Researcher: How can an antibody grip a surface where greasy helical patches lie among acidic and basic side chains? That is the problem posed by this nucleotidyltransferase from Dyadobacter.

The target sequence is: MNKLEMYKEAIVKLCRAHKVKSLYAFGSVLTDRFDADSDIDLIVDFTPMQVEDYADNYFDFKFSLQDIFKRPVDLLEEKAIKNPYFLQNINKQKQLVYGQ

The starting antibody Fv is: VH: EVKLQESGGGLVQPGGSLKLSCATSGFTFSRYSMYWVRQTPEKRLEWVAYILYQGILIYYPDTVKGRFTISRDNAKNTLYLQMSRLKSEDTAMYYCARDDYNYGLDYWGQGTTVTVSS VL: DIVLTQSPSSLSASLGDTITITCHASQNIEAFLSWYQQKPGNIPKLLIYKASNLHTGVPSRFSGSGSGTGFTLTISSLQPEDIATYYCQQYLSWSVTFGGGTKLEIK

Predicted structure:
Amino acid sequence: MNKLEMYKEAIVKLCRAHKVKSLYAFGSVLTDRFDADSDIDLIVDFTPMQVEDYADNYFDFKFSLQDIFKRPVDLLEEKAIKNPYFLQNINKQKQLVYGQ
Amino acid sequence: EVKLQESGGGLVQPGGSLKLSCATSGFTFSRYSMYWVRQTPEKRLEWVAYILYQGILIYYPDTVKGRFTISRDNAKNTLYLQMSRLKSEDTAMYYCARDDYNYGLDYWGQGTTVTVSS
Amino acid sequence: DIVLTQSPSSLSASLGDTITITCHASQNIEAFLSWYQQKPGNIPKLLIYKASNLHTGVPSRFSGSGSGTGFTLTISSLQPEDIATYYCQQYLSWSVTFGGGTKLEIK
Repeated sequence: MNKLEMYKEAIVKLCRAHKVKSLYAFGSVLTDRFDADSDIDLIVDFTPMQVEDYADNYFDFKFSLQDIFKRPVDLLEEKAIKNPYFLQNINKQKQLVYGQ
Repeated sequence: EVKLQESGGGLVQPGGSLKLSCATSGFTFSRYSMYWVRQTPEKRLEWVAYILYQGILIYYPDTVKGRFTISRDNAKNTLYLQMSRLKSEDTAMYYCARDDYNYGLDYWGQGTTVTVSS
Repeated sequence: DIVLTQSPSSLSASLGDTITITCHASQNIEAFLSWYQQKPGNIPKLLIYKASNLHTGVPSRFSGSGSGTGFTLTISSLQPEDIATYYCQQYLSWSVTFGGGTKLEIK
């Protein structure tokens, strides 16, 4: 929570530069269990882009976030989540970071 | 072998300009964020510019904001610092340094001296 | 800005001594603190990262500890080549800051 607010300006710039439609946080970053060893768990939805640009855009966004948060980032694309029970559980616990 | 080498320092009058370069080799430059850090004559260390590895995020402390511009050319493995409207307080040894999110500033160049004096 | 206060500002010790240098952060920086050694006429060299981990090639007589706001660098079995100024540095975010330095002399 403080990590998300602390870096909010930087996160917004990165989202704009990487065609992010929405970004949500979930997992320990939203709880009191978050500590120095915790990863950052995020769910992203990108605006449409050409297929040949997708992989570079995804990894550049992910690695830029890792540099900001100073820790590993687990970046899930919402459209790639196939397990409906997993997605439903995340949707109950997530917090909006960018967009809608 | 990771190598960073600064150049472009010198003696300038107040209000002058200089452009520093940092040539890098021995690592994949395009994958690392970079700093310019200066050491004053009083031996105080302070950052003066930060650039994310793809160049999207650029930050400066208030002491140099608006006067210094960091840039990078990933194809040439080179970092730059354009300094304008230089003041006597800018007199320092200027280092480029590689940023690693786990280690911090793990490799530093040899530095280039900037002296601002009338 | 996160202010780092190093103590002492200078220190004189004998060969073989164990010495400690402290660094206090004005706010919680977790374990994102590094220690640097700058020998006379040389560039800063990373000794310790993430508060307690030795960087490659650093002798084991160097050690670091702490988290949050209080940090310590310890040098045991002091050697002549340890004459240097030592700096702590926080890297919680891009706005990195350094301590004022501790000048170590061997008497």

Modeller: It has to cover nonpolar surface while accommodating the charges. All structures and outcomes here are computed, and real binding may differ. HC and LC mark the antibody's heavy and light chains, each numbered sequentially; residues without a chain label are the target's.

Researcher: The first trial combines HC Y53N and Q54H in CDR-H2. What happens?

Modeller: The pair is predicted to be neutral, so the start remains the working design. HC Tyr53 lies against target Phe63 and Ser64 and hydrogen-bonds to the Asp60 backbone. Asparagine offers only a hydrogen bond to Ser64, while HC His54 adds one to Asp60, perhaps compensating.

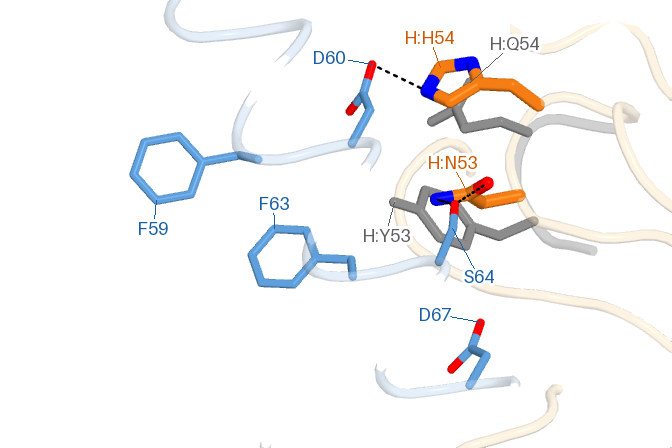
HC Y53N and Q54H near target Asp60, Phe63 and Ser64, with old side chains gray, new ones orange and target residues blue. These views use one predicted model apiece and draw its polar contacts as dashes; only those that persist from model to model count as bonds in the text.

Researcher: And HC Y53S alone?

Modeller: It comes out about level and is not kept. Serine only grazes Ser64 and Asp67, so the tyrosine's contacts seem dispensable in this background.

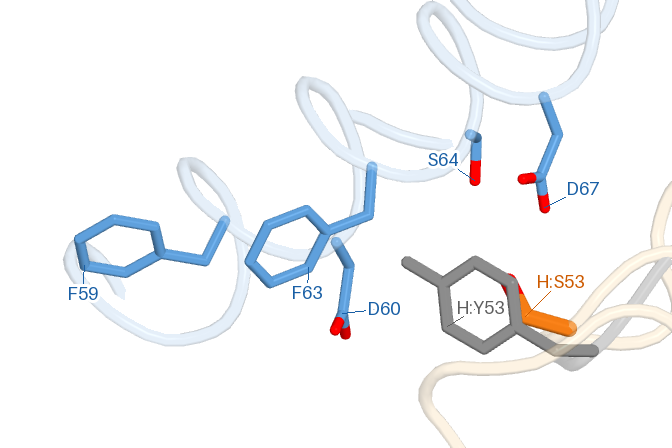
HC Y53S beside target Asp60, Phe63, Ser64 and Asp67.

Researcher: What about HC Y59N with Y101L?

Modeller: That is inferior by the score. HC position 59 loses a faint touch on Ala10. In CDR-H3, HC Tyr101 rests against Lys70 and Arg71, whereas leucine keeps only Lys70. A ring may cover those long side chains better, though either mutation could be responsible.

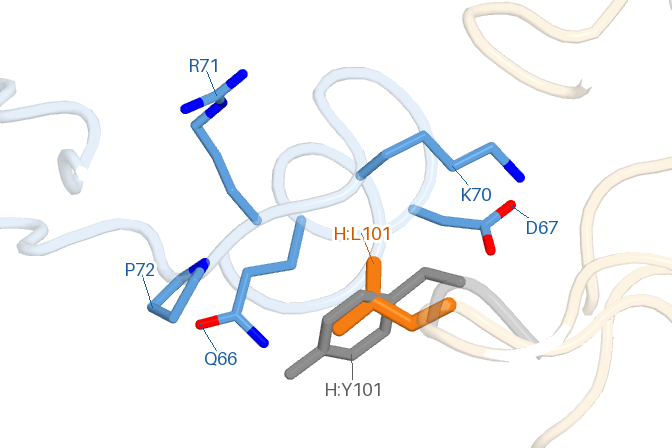
HC Y101L with target Lys70 and Arg71.

Researcher: How does HC Y101E fare?

Modeller: It comes out behind in the prediction. Despite the basic neighbours, glutamate forms no salt bridge and merely brushes Gln66, Asp67 and Lys70. HC Asp99 also ends up near the like-charged Asp67. Lost ring contact and crowded acids are plausible causes.

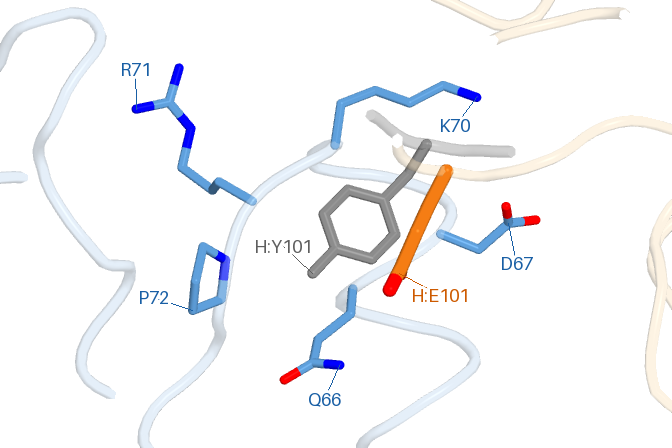
HC Y101E among target Gln66, Asp67, Lys70 and Arg71.

Researcher: What does LC E30W do in CDR-L1?

Modeller: It is predicted to be beneficial and enters the working design. The glutamate's salt bridges to Lys3 and Arg71 give way to tryptophan lying against loop residues Phe34 and Ala36. LC Phe32 also reaches Ala36, and LC Tyr91 meets Lys70. Exposed salt bridges compete with water, so burying nonpolar surface probably pays more here.

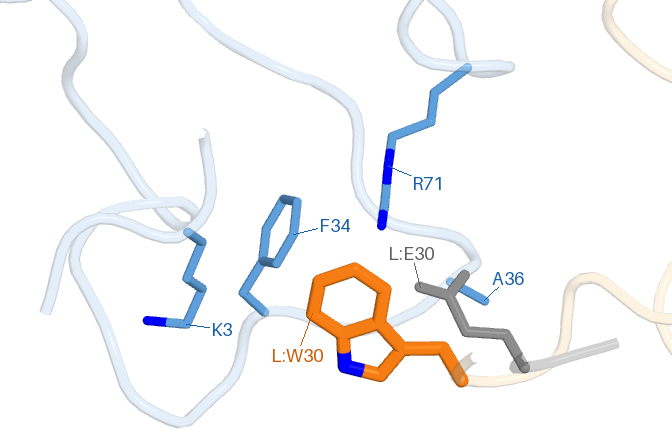
LC E30W with target Lys3, Phe34, Ala36 and Arg71.

Researcher: And HC Y53F together with I56L?

Modeller: The pair is superior by the score, and both are carried forward. Phenylalanine gives up the backbone hydrogen bond but lies along Asp60, Phe63 and Ser64, and neighbouring HC Gln54 gains a hydrogen bond to Asp60. Leucine meets Ala17 as isoleucine does. The loop may sit better, but neither mutation can be credited alone.

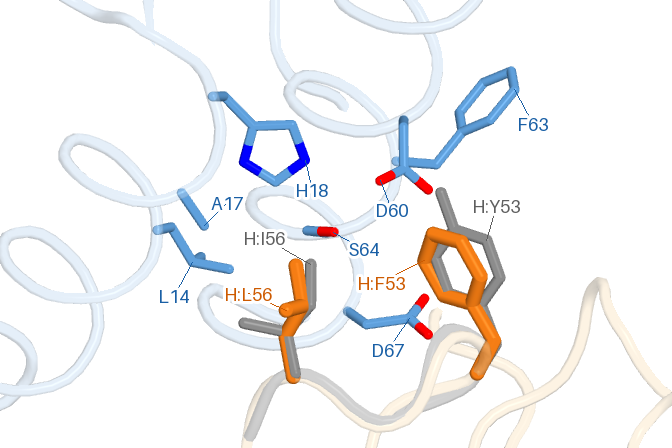
HC Y53F and I56L near target Ala17, Asp60, Phe63 and Ser64.

Researcher: What follows from HC D99I with LC S93A?

Modeller: They fall behind the working design in the prediction. Isoleucine cannot replace HC Asp99's salt bridge to Lys70, and HC Tyr101 loses Gln66. LC position 93 makes only glancing contact either way, so the lost charge pair is the likelier cause.

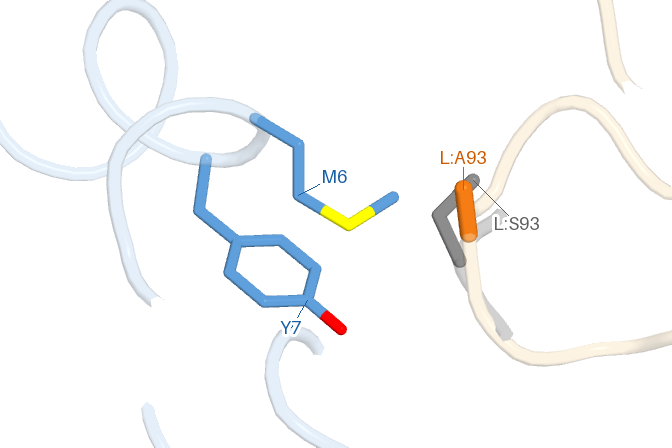
LC S93A beside target Met6 and Tyr7.

Researcher: What about LC A31V?

Modeller: It is predicted to be deleterious. Valine presses against Ala36, which alanine only skims, but LC Phe32 loses its own contact there. The branched side chain may displace a more useful neighbour.

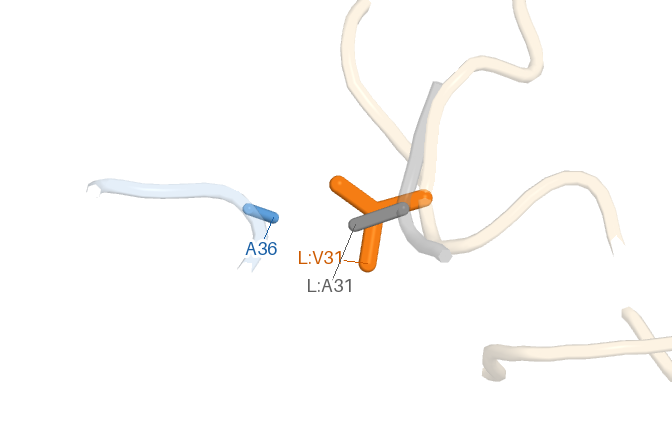
LC A31V next to target Ala36.

Researcher: How do HC F53L and LC K50H do?

Modeller: They are far inferior by the score. Leucine keeps Phe63 and Ser64 but loses Asp60, and HC Gln54 loses its hydrogen bonds to Asp60 and Ser64. In CDR-L2, histidine moves from lysine's light touch to firmer contact with Ala36, while LC Phe32 loses that residue. Either disturbance could contribute.

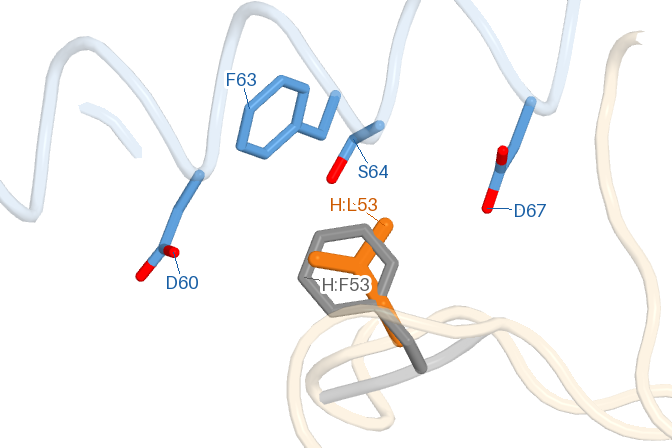
HC F53L with target Asp60, Phe63 and Ser64.

Researcher: And LC S93T in CDR-L3?

Modeller: The prediction is essentially unchanged, so serine stays. Threonine's extra methyl group suits the closer contact with Met6 and Tyr7, and LC Trp30 reaches Met6, yet these additions bring no evident advantage.

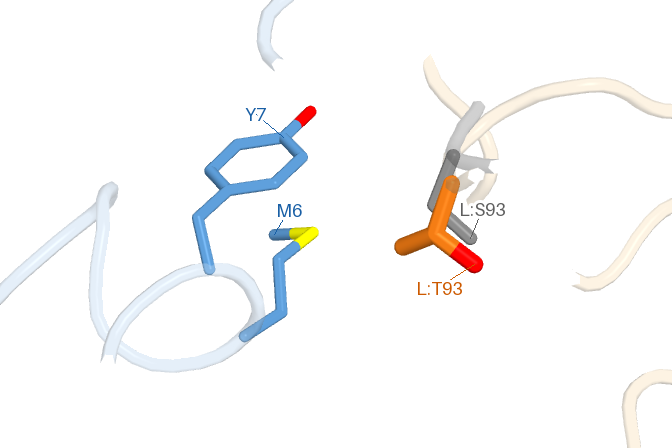
LC S93T beside target Met6 and Tyr7.

Researcher: What happens with HC L52H and L56I?

Modeller: This trial comes out behind in the prediction. Histidine adds a hydrogen bond to Ser64, and isoleucine touches Lys13 and Leu14 as well as Ala17. However, HC Phe53 and Gln54 both leave Asp60, contacting Asp67 and His18 respectively. That rearrangement may outweigh the gains.

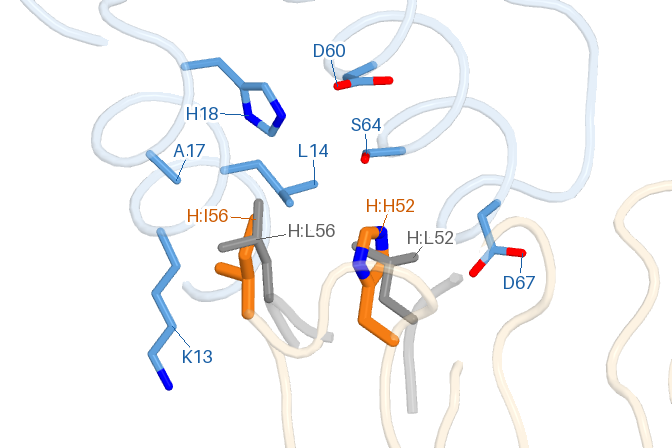
HC L52H and L56I near target Lys13, Leu14, Ala17 and Ser64.

Researcher: And HC L52M by itself?

Modeller: Methionine is inferior by the score. It keeps Ser64 and reaches Leu14, but HC Leu57 and LC Trp94 lose Ile68, and HC Tyr101 loses Pro72. The longer side chain may unsettle the surrounding fit.

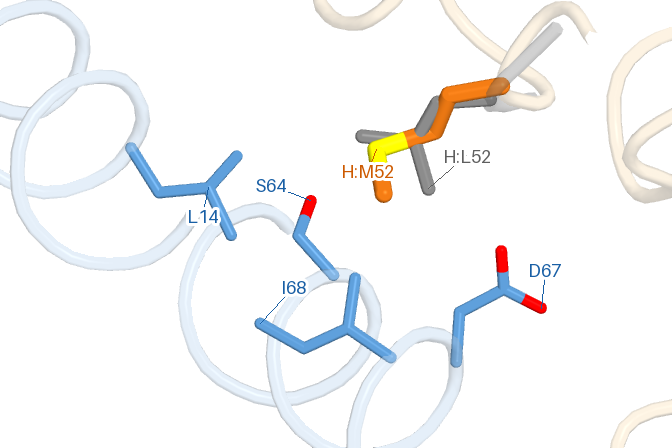
HC L52M among target Leu14, Ser64 and Ile68.

Researcher: What about HC F53G with Y101W?

Modeller: Together they are predicted to be deleterious. Tryptophan covers the same residues as tyrosine: Gln66, Lys70, Arg71 and Pro72. Glycine makes no lasting contact, and HC Gln54 again loses its bonds to Asp60 and Ser64. I suspect the missing ring and a looser CDR-H2.

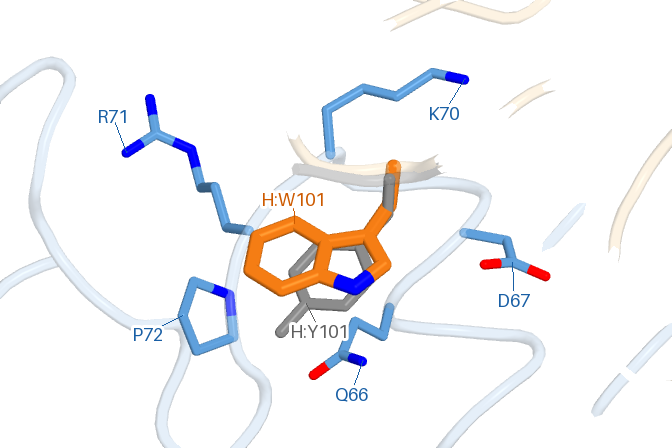
HC Y101W with target Gln66, Lys70, Arg71 and Pro72.

Researcher: And HC Y101W paired with LC Y91F?

Modeller: This pair comes out ahead in the prediction and joins the working design. Tryptophan adds Asp67 to the tyrosine's contacts, and phenylalanine stays against Lys70. LC Lys50 gains a hydrogen bond to the Lys70 backbone, although LC Phe32 loses Ala36. Broader aromatic cover may help, but neither mutation is tested alone.

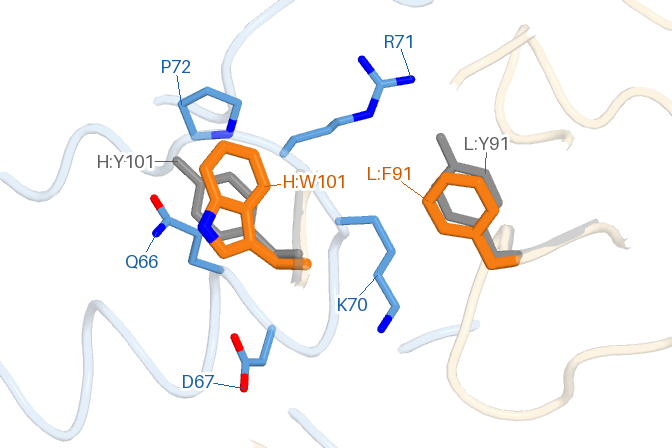
HC Y101W and LC Y91F around target Gln66, Asp67, Lys70, Arg71 and Pro72.

Researcher: What do HC Y59D and LC F32Y give?

Modeller: They come out far behind in the prediction. Tyrosine keeps the ring's contacts with Lys70 and Arg71 and adds hydrogen bonds to Arg71 and the Lys70 backbone. HC Arg31 also pairs with Asp60. But aspartate loses the slight touch on Ala10, and nearby HC Leu57 loses Lys13 and Leu14. That loss may matter, though the contacts do not clearly explain so large a drop.

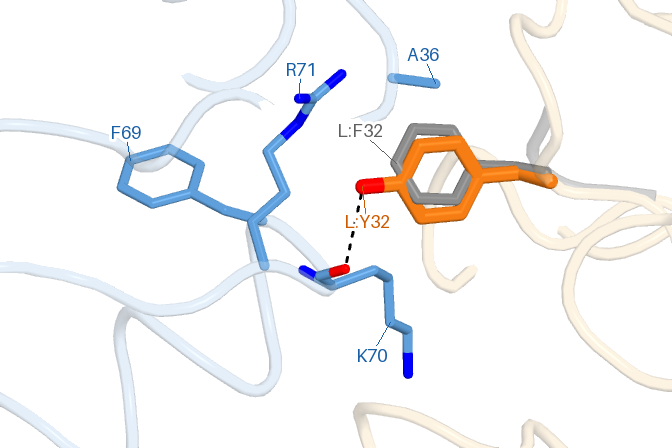
LC F32Y near target Lys70 and Arg71.

Researcher: Which design is best overall?

Modeller: The one carrying HC Y53F, I56L and Y101W with LC E30W and Y91F. It is far superior to the start by the score, and its interface is predicted with confidence.

Its sequence is: VH: EVKLQESGGGLVQPGGSLKLSCATSGFTFSRYSMYWVRQTPEKRLEWVAYILFQGLLIYYPDTVKGRFTISRDNAKNTLYLQMSRLKSEDTAMYYCARDDWNYGLDYWGQGTTVTVSS VL: DIVLTQSPSSLSASLGDTITITCHASQNIWAFLSWYQQKPGNIPKLLIYKASNLHTGVPSRFSGSGSGTGFTLTISSLQPEDIATYYCQQFLSWSVTFGGGTKLEIK

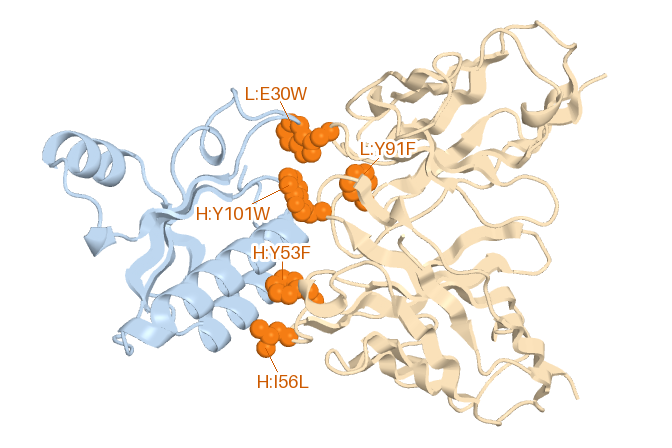
The final complex, with the target pale blue, the antibody pale orange and side chains that differ from the start as orange spheres.

Researcher: So what does this target want from a binder?

Modeller: The predictions favor aromatic cover with selected polar anchors. LC Trp30 suits the Phe34 to Ala36 loop, the clearest single gain. Target Lys70 is surrounded by rings from HC Trp101, LC Phe32 and LC Phe91, with HC Asp99 answering its charge.

Along the helices, they favor leucines at HC 52, 56 and 57, and LC Trp94 against Ala10 and Ile68. HC Phe53 lies over Phe63, though serine is tolerated in the starting background. HC Gln54 hydrogen-bonds to Asp60 and Ser64, and HC Ser33 to Asp67.

They disfavor an acid at HC 101, methionine at HC 52 and valine at LC 31. With less certainty, since these mutations come in pairs, avoid removing HC Asp99 or Tyr59, or shrinking HC Phe53. Above all, weigh each new contact against those its neighbours lose.